A surface where acidic side chains sit among greasy ones poses a double problem: a binder has to cover the hydrocarbon without stranding a charge away from water. The site here was such a surface, built from helices, strands and loops of a glycosyltransferase 2-like domain-containing protein, and the binder was a nanobody. All structures and outcomes were predicted by a model, and none was measured.

Target sequence: MPAHHVLICLPTYGEEVHVNFAFSLLDLTHAFTKADVTYELLHVASSQIVRARNFFANYFLNNPKFTHLLFLDTDMKFPPESVIKLLAADKPITGVAYPFRRFNLDRTIASDDTGLSMRDWLEKHADYTFAPIVNADGDIDFRNGFAEARHIGTGVFLAQREAFEVTQPFTECYSPPKQYESMIPSGKFYGFFETIEEDGVYLGEDVSFCLRARQAGLSIWALIDQTVVHYGASEVSGKYLRAMQLSGKVSS

Starting nanobody: EVQLAESGGGLVEPGGSLRLSCAASGRISNIQAMGWGRQAPGKQRELVATIYINGVTHYVDSVKGRFTISRDNAKNTVYLQMNSLKPEDTAVYYCNARSMVSRRGVTESWGQGTQVTVSS

Backbone model:
Amino acid sequence: MPAHHVLICLPTYGEEVHVNFAFSLLDLTHAFTKADVTYELLHVASSQIVRARNFFANYFLNNPKFTHLLFLDTDMKFPPESVIKLLAADKPITGVAYPFRRFNLDRTIASDDTGLSMRDWLEKHADYTFAPIVNADGDIDFRNGFAEARHIGTGVFLAQREAFEVTQPFTECYSPPKQYESMIPSGKFYGFFETIEEDGVYLGEDVSFCLRARQAGLSIWALIDQTVVHYGASEVSGKYLRAMQLSGKVSS
Amino acid sequence: EVQLAESGGGLVEPGGSLRLSCAASGRISNIQAMGWGRQAPGKQRELVATIYINGVTHYVDSVKGRFTISRDNAKNTVYLQMNSLKPEDTAVYYCNARSMVSRRGVTESWGQGTQVTVSS
Repeated sequence: MPAHHVLICLPTYGEEVHVNFAFSLLDLTHAFTKADVTYELLHVASSQIVRARNFFANYFLNNPKFTHLLFLDTDMKFPPESVIKLLAADKPITGVAYPFRRFNLDRTIASDDTGLSMRDWLEKHADYTFAPIVNADGDIDFRNGFAEARHIGTGVFLAQREAFEVTQPFTECYSPPKQYESMIPSGKFYGFFETIEEDGVYLGEDVSFCLRARQAGLSIWALIDQTVVHYGASEVSGKYLRAMQLSGKVSS
Repeated sequence: EVQLAESGGGLVEPGGSLRLSCAASGRISNIQAMGWGRQAPGKQRELVATIYINGVTHYVDSVKGRFTISRDNAKNTVYLQMNSLKPEDTAVYYCNARSMVSRRGVTESWGQGTQVTVSS
């Protein structure tokens, strides 16, 4: 079997990771060792996620020893076997579908939801970070947990070297930002992950990469049967009098 | 716009070979990739082989090791050498070009198609 050497790319905001991400990463390194997969870690602390992802992709291209690029967002808990499944799929671009960390709590509970636990309700009604390709009946076809997608998020995202080589002719070329010049010896910095305008529509960096890769002739595949926890801040607000009124314990 | 003219299709026995050609004309300076798609009866068109301006090639798994794409830059022509042909390779083969103009994005052009039939 061909050797796998994975560049694990960690964009951090504020140089912090969630503790359960750290455990997931440790479990992943054990799984890689067991599967005879070698790897190197690279992190960038940046408030500009687009620049960090573009740096990672261009660094990867300038280091031919790496066979795969793996993005992991550090605010997640993920199963290490999900990444092993991405590798085993042997497709140029794969990722795990995961929920956004924002949820619309103004949504009305429907009558067919009344038997669900709150956890099941949230899972059912979360927005997920992929755009599936649907069949003629409007349903998602999937096989071994994988479904074809128009785009996927980059929170657990695996790309083969081929993905960047094939997509590169469809990207703009720049000089590297000054702080990265020494790590990008080619002097060429391709906009794989940059916001673009397409037919008057502003596209985010993850969507734009997927669009260009598909236009270059590649298919994108999402693993949809795995649980990923996506950590984020949430608000809990309340007025105690209102809570008591809703429970019928006080007069209005 | 890009015009694409294919040739080289035909009838061949299983295990045989064919060589497809595609000449590009028109606005060829913006072409970033050229290749071949195929469409069998009752199936969706699929890209099978692509050659990119940077020299990279890409093949769908079902043809890897059997098909070879190449380009003659002087003639703006791409070739598809198809070896070890199987009945499941029977399809209409279409030349494809993908062009990029910065603010206009990526456009795709297809040829008229050439029939390849693999039958004993």

Numbering runs sequentially along each chain, with no antibody scheme. All target residues named here lie beyond position 160, and lower numbers belong to the binder. The starting design, with all three CDRs gathered around target P169 and F170, served as the current lead.

The first variant combined I53->N in CDR2 with M100->Q in CDR3. I53 had rested on target P169, and M100 on F170. Predicted affinity fell. Q100 still lay against F170, but N53 found no lasting partner, so trading two greasy side chains for amides apparently gave up contact with nothing in return.

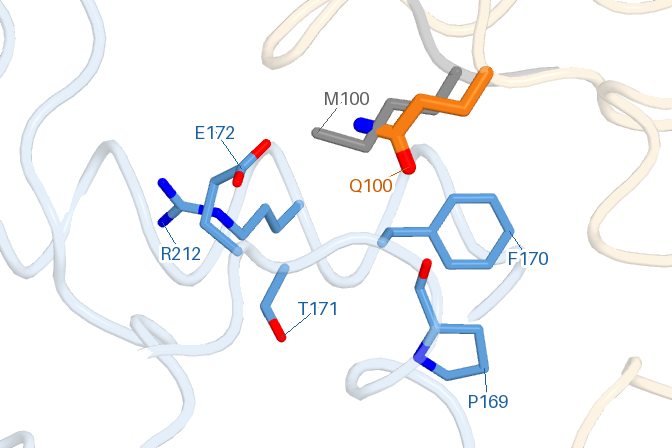
M100->Q near target F170 and E172, with the old side chain gray, the new one orange and target residues blue. In every panel, a dashed line is a polar contact in that particular model; the text follows the consensus of the predictions, so the two can differ.

Next came R98->L and S102->A, both in CDR3. R98 had touched target F170 and A216 and hydrogen-bonded to the Q215 backbone, while S102 had bonded to E172. This variant scored below the current lead. L98 kept the nonpolar contacts, but neither new side chain could hydrogen-bond, a loss that small gains around P169, T171 and E172 seemingly did not repay.

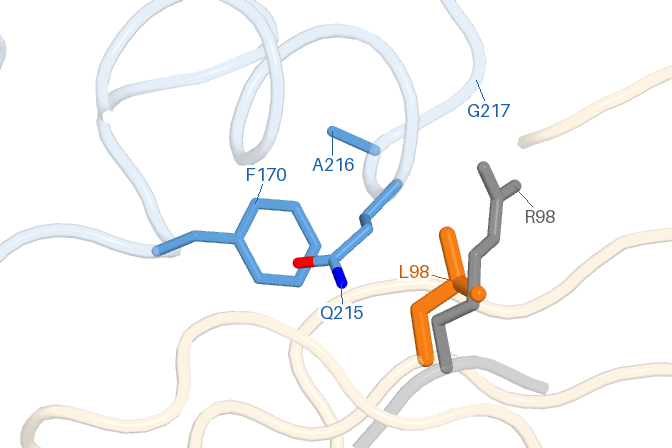
R98->L beside target F170, Q215 and A216.

Y52->I was paired with V106->S. In CDR2, Y52 had covered target V166, P169, F170 and A216 and bonded to the A216 backbone; in CDR3, V106 had touched F170 and Q215. By the model, the variant was far less likely to bind, and it could not be placed reliably. Shrinking two side chains around F170 probably stripped too much of its cover.

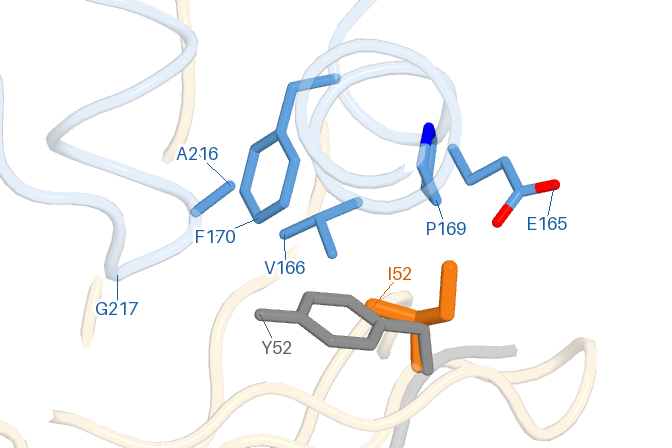
Y52->I among target V166, P169, F170 and A216.

Y52->E, V56->L and M100->L changed that same tyrosine, a CDR2 valine lying on target E165, and the methionine on F170. Predicted affinity dropped steeply, and the binder's position became uncertain. A carboxylate seemed ill-suited to the tyrosine's largely nonpolar seat, though the leucines could have contributed.

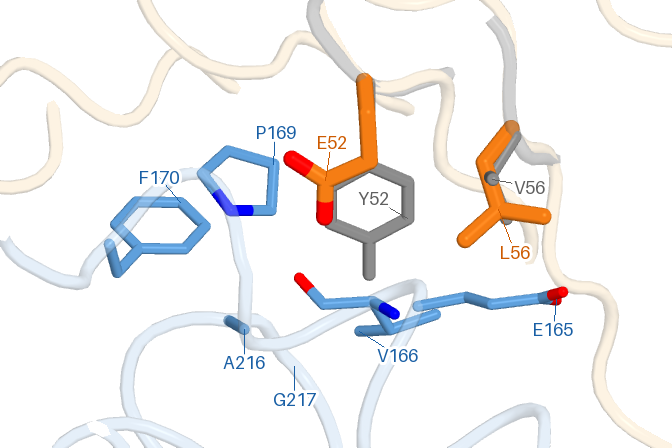
Y52->E and V56->L, overlaid on the earlier pose near target E165, V166 and F170.

Another variant carried I53->T, M100->Q and G105->T. I53 and M100 had touched target P169 and F170, and G105 in CDR3 had grazed R212. Predicted affinity rose, and this became the current lead. Q100 now bonded to the F170 backbone while still lying against that residue, whereas both threonines made only glancing contact. Elsewhere in CDR3, R103 gained a salt bridge to E194, and S102 and the R104 backbone bonded to E198, although R98 left F170. The loop may have settled more favorably, but Q100 had also appeared in a weaker variant and could not take the credit alone.

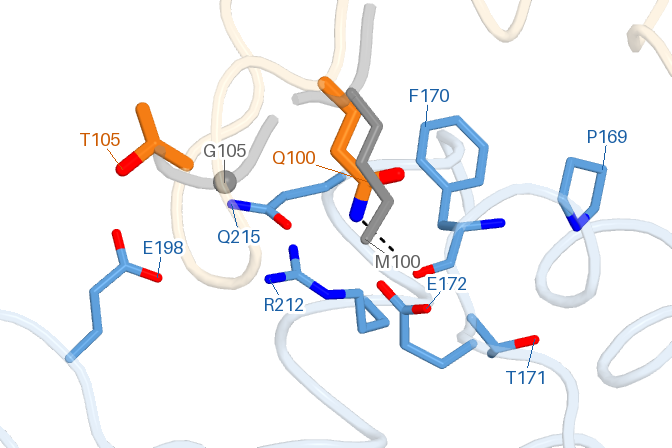
M100->Q and G105->T near target F170, E198, R212 and Q215.

On this background, T53->I restored the original residue where threonine had brushed target P169, and S102->D replaced the serine bonded to E198. The result ranked below the current lead. I53 regained P169, but D102 held nothing consistently, and R104 lost its hold on E198, V201 and L203 while forming a salt bridge with E197. Repulsion between the aspartate and E198 may have displaced the loop.

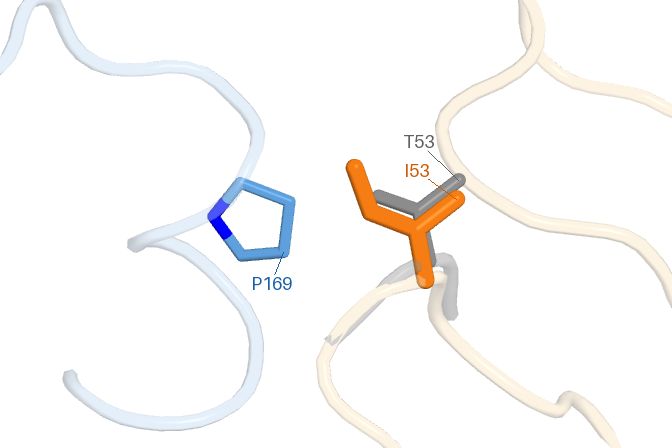
T53->I next to target P169.

T53->E, R98->T and R104->Y were tested together. T53 had skimmed target P169, R98 had contacted Q215 and A216, and R104 had stretched across the strand residues I196, E198, V201 and L203. The model judged binding far less likely and offered no dependable pose. Removing two positive charges and adding a negative one plausibly clashed with this acidic surface.

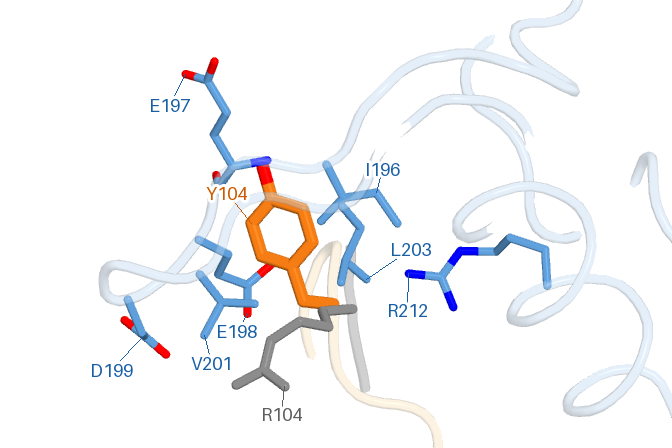
R104->Y, overlaid on the earlier pose near target I196, E198, V201 and L203.

Q32->V, R98->M and R103->Y altered a CDR1 glutamine on target F170, the arginine bonded to the Q215 backbone, and the arginine paired with E194. The variant scored far below the current lead, with its placement unresolved. None of the replacements could supply a salt bridge, one possible cause among several.

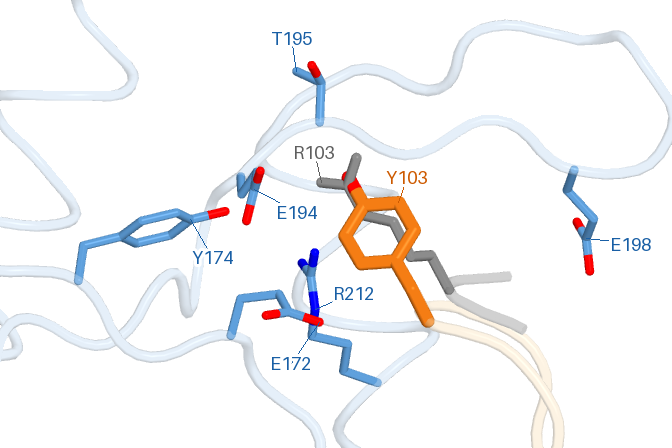
R103->Y near target E172, E194 and E198.

R98->K and R104->I followed. R98 had touched target Q215 and A216; R104 had lain over I196, E198, V201 and L203, its backbone bonded to E198 and Q215. This variant was more likely to bind, by the model, and took over as the current lead. K98 contacted F170 and A216, giving up the Q215 bond. I104 lost the backbone bond to E198 but kept the other contacts and added L211. A branched hydrocarbon probably suited this greasy patch better than arginine, although the two mutations were not separated.

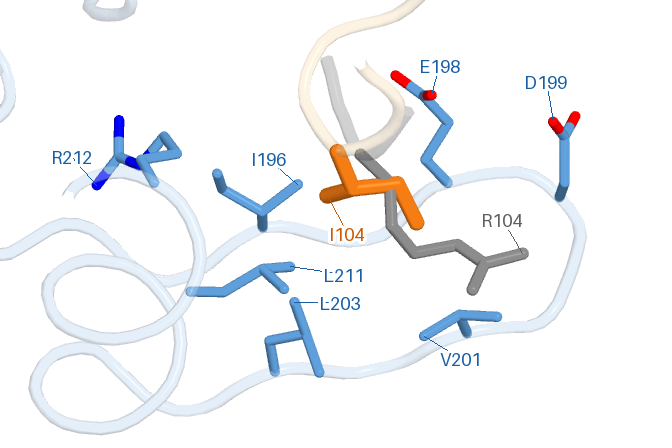
R104->I among target I196, V201, L203 and L211.

Y52->W and I104->E replaced the tyrosine on target V166, F170 and A216 and the isoleucine on the greasy patch. Predicted affinity fell sharply, and no trustworthy complex emerged. Glutamate would have put a charge among nonpolar residues and close to E198, while tryptophan may have been too bulky.

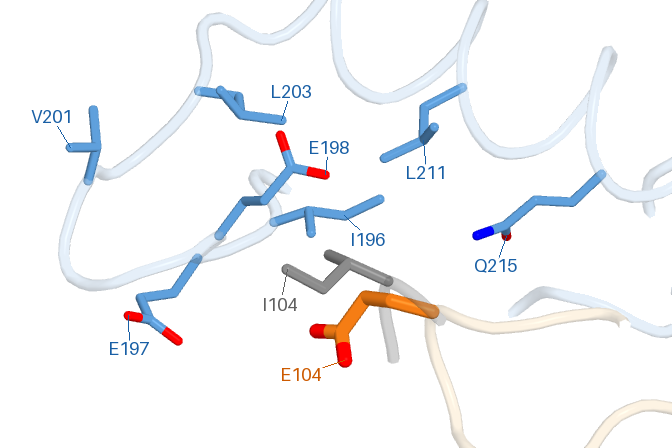
I104->E near target I196, E198, V201 and L211.

Y52->Q came with R103->S. Y52 had spanned target V166, F170 and A216, and R103 had bridged to E194 while lying along I196 and E198. Binding became far less likely in the model, which could not settle on an arrangement. Losing the aromatic ring and the salt bridge together presumably weakened both sides of the interface.

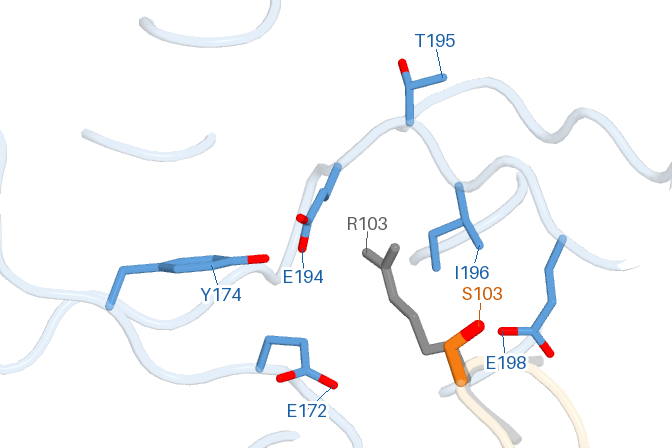
R103->S, overlaid on the earlier pose near target E194, I196 and E198.

Q32->Y, R103->L and I104->R changed the residues on target P169 and F170, on E194, and on the greasy patch, respectively. The variant ranked far below the current lead and adopted a different pose. Y32 moved to Q215, L103 to F170 and E172, and R104 to E194, T195 and E197, unfavorably close to target R212. Arginine had been tolerated at 104 earlier, so the other mutations or the combination probably drove the shift.

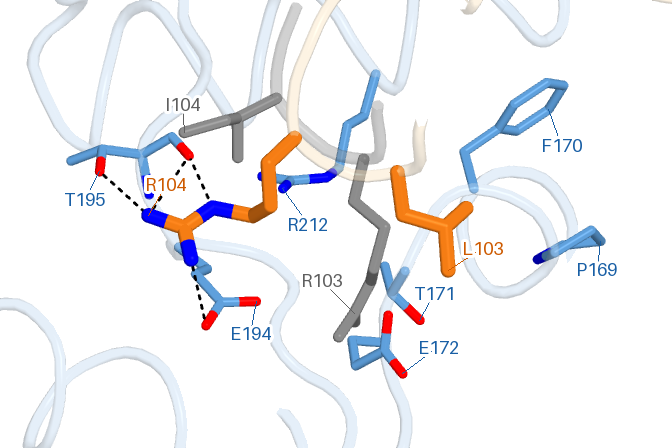
I104->R and R103->L near target F170, E194 and R212, with the old binder overlaid on the new pose.

Within CDR3, S102->R, I104->G and T105->S replaced the serine bonded to target E198, the isoleucine on the greasy patch, and a threonine grazing Q215. Predicted affinity declined. G104 kept only its backbone bond to Q215, R102 and S105 had no persistent partners, and R103 lost its backbone bond to E198. Uncovering the patch was a likely cost, and the added positive charge did not make up for it.

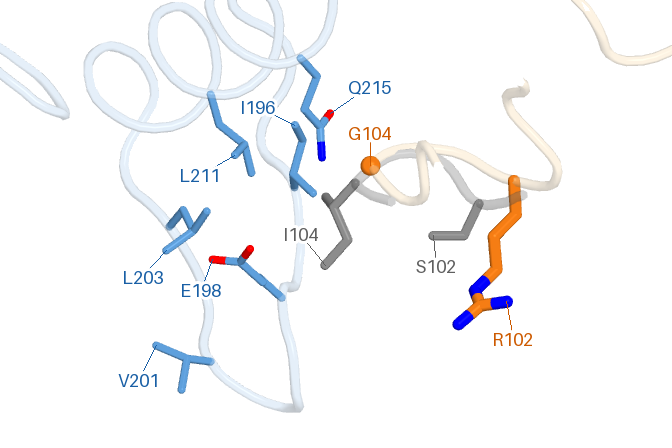
I104->G and S102->R near target I196, E198, V201 and L203.

Q32->E and Q100->Y acted on two glutamines touching target F170; Q32 had also touched P169, and Q100 had bonded to the F170 backbone. The model put this variant far below the current lead and was unsure where it sat. An extra acid and a bulky ring were both plausible culprits, but no contacts were available to distinguish them.

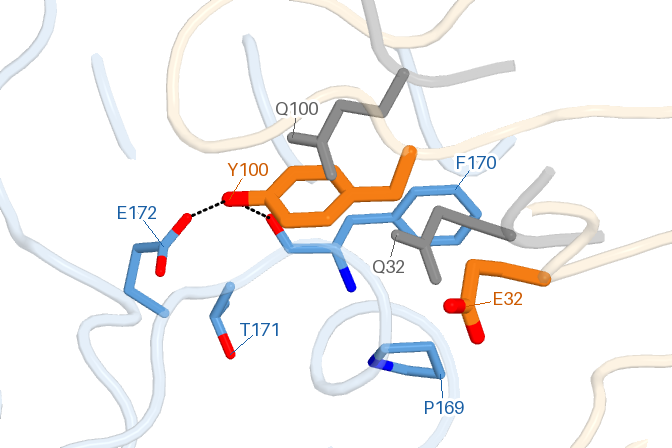
Q100->Y and Q32->E around target P169, F170 and E172.

Q32->K was combined with H58->R in CDR2. Q32 had rested on target P169 and F170, and H58 had hydrogen-bonded to E162. Predicted affinity rose, making this the current lead. K32 kept both contacts and added a bond to the P169 backbone. R58 formed a salt bridge with E162, bonded to the G217 backbone and lay against V166 and L218. Both long side chains seemed to offer hydrocarbon for the surface and a charged tip for oxygen atoms, so either could have helped.

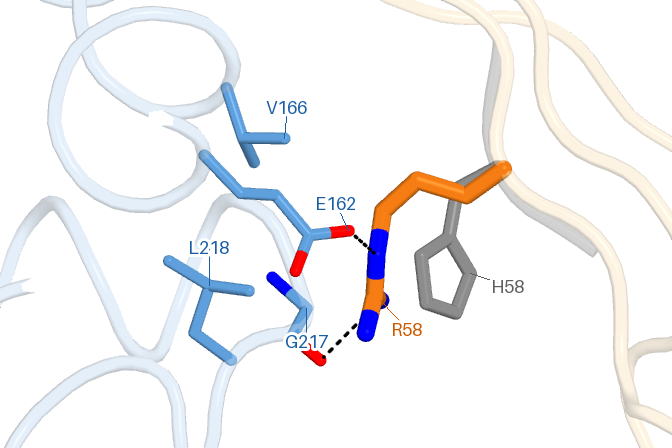
H58->R among target E162, V166, G217 and L218.

K98->R and Q100->K changed the lysine on target F170 and A216 and the glutamine bonded to the F170 backbone. Predicted affinity held roughly level, and the current lead stayed. R98 regained the Q215 bond and K100 formed a salt bridge with E172, but the A216 contact from 98 and the backbone bonds from 100 and K32 disappeared. Gains and losses apparently cancelled.

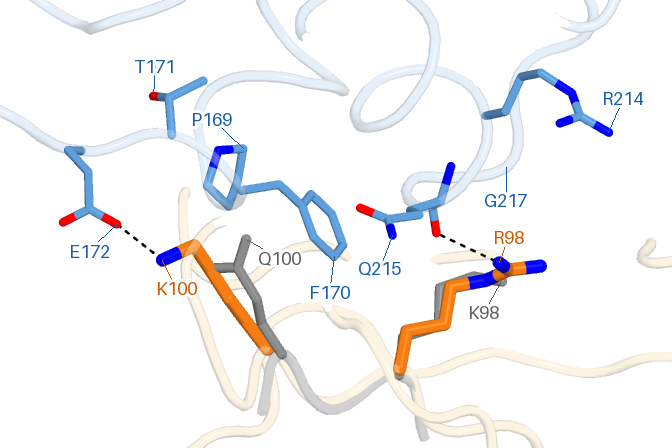
K98->R and Q100->K near target F170, E172 and Q215.

The best design carried Q32->K, I53->T, H58->R, R98->K, M100->Q, R104->I and G105->T. It scored far above the start, with a confidently predicted interface.

Final nanobody: EVQLAESGGGLVEPGGSLRLSCAASGRISNIKAMGWGRQAPGKQRELVATIYTNGVTRYVDSVKGRFTISRDNAKNTVYLQMNSLKPEDTAVYYCNAKSQVSRITVTESWGQGTQVTVSS

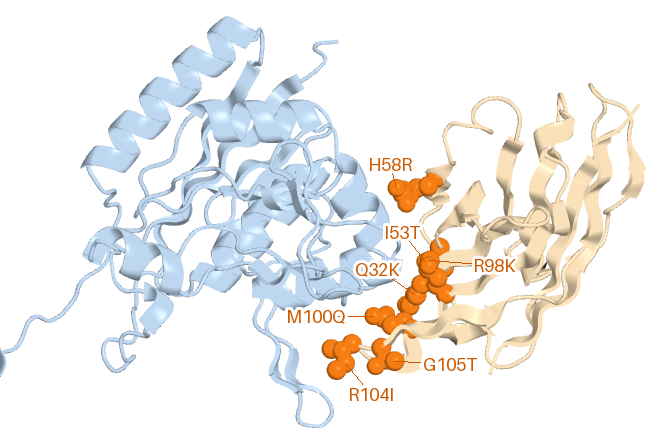
The final complex, with the target pale blue, the binder pale orange and side chains that differ from the start as orange spheres.

For this target, the predictions favored surrounding F170 with Y52, V106 and long side chains with polar tips: lysine at 32, lysine or arginine at 98, and glutamine or lysine at 100. They favored a branched nonpolar residue at 104 over I196, V201 and L211, arginines at 58 and 103 facing E162 and E194, and a small neutral hydroxyl at 102 for E198. N54 and V56 also held the target around E165, though their importance was not established. The changes to avoid were replacing Y52 or R103, removing the positive charge at 98, emptying position 104 and adding acidic residues. Each appeared only in variants with lower predicted affinity, although always alongside other mutations.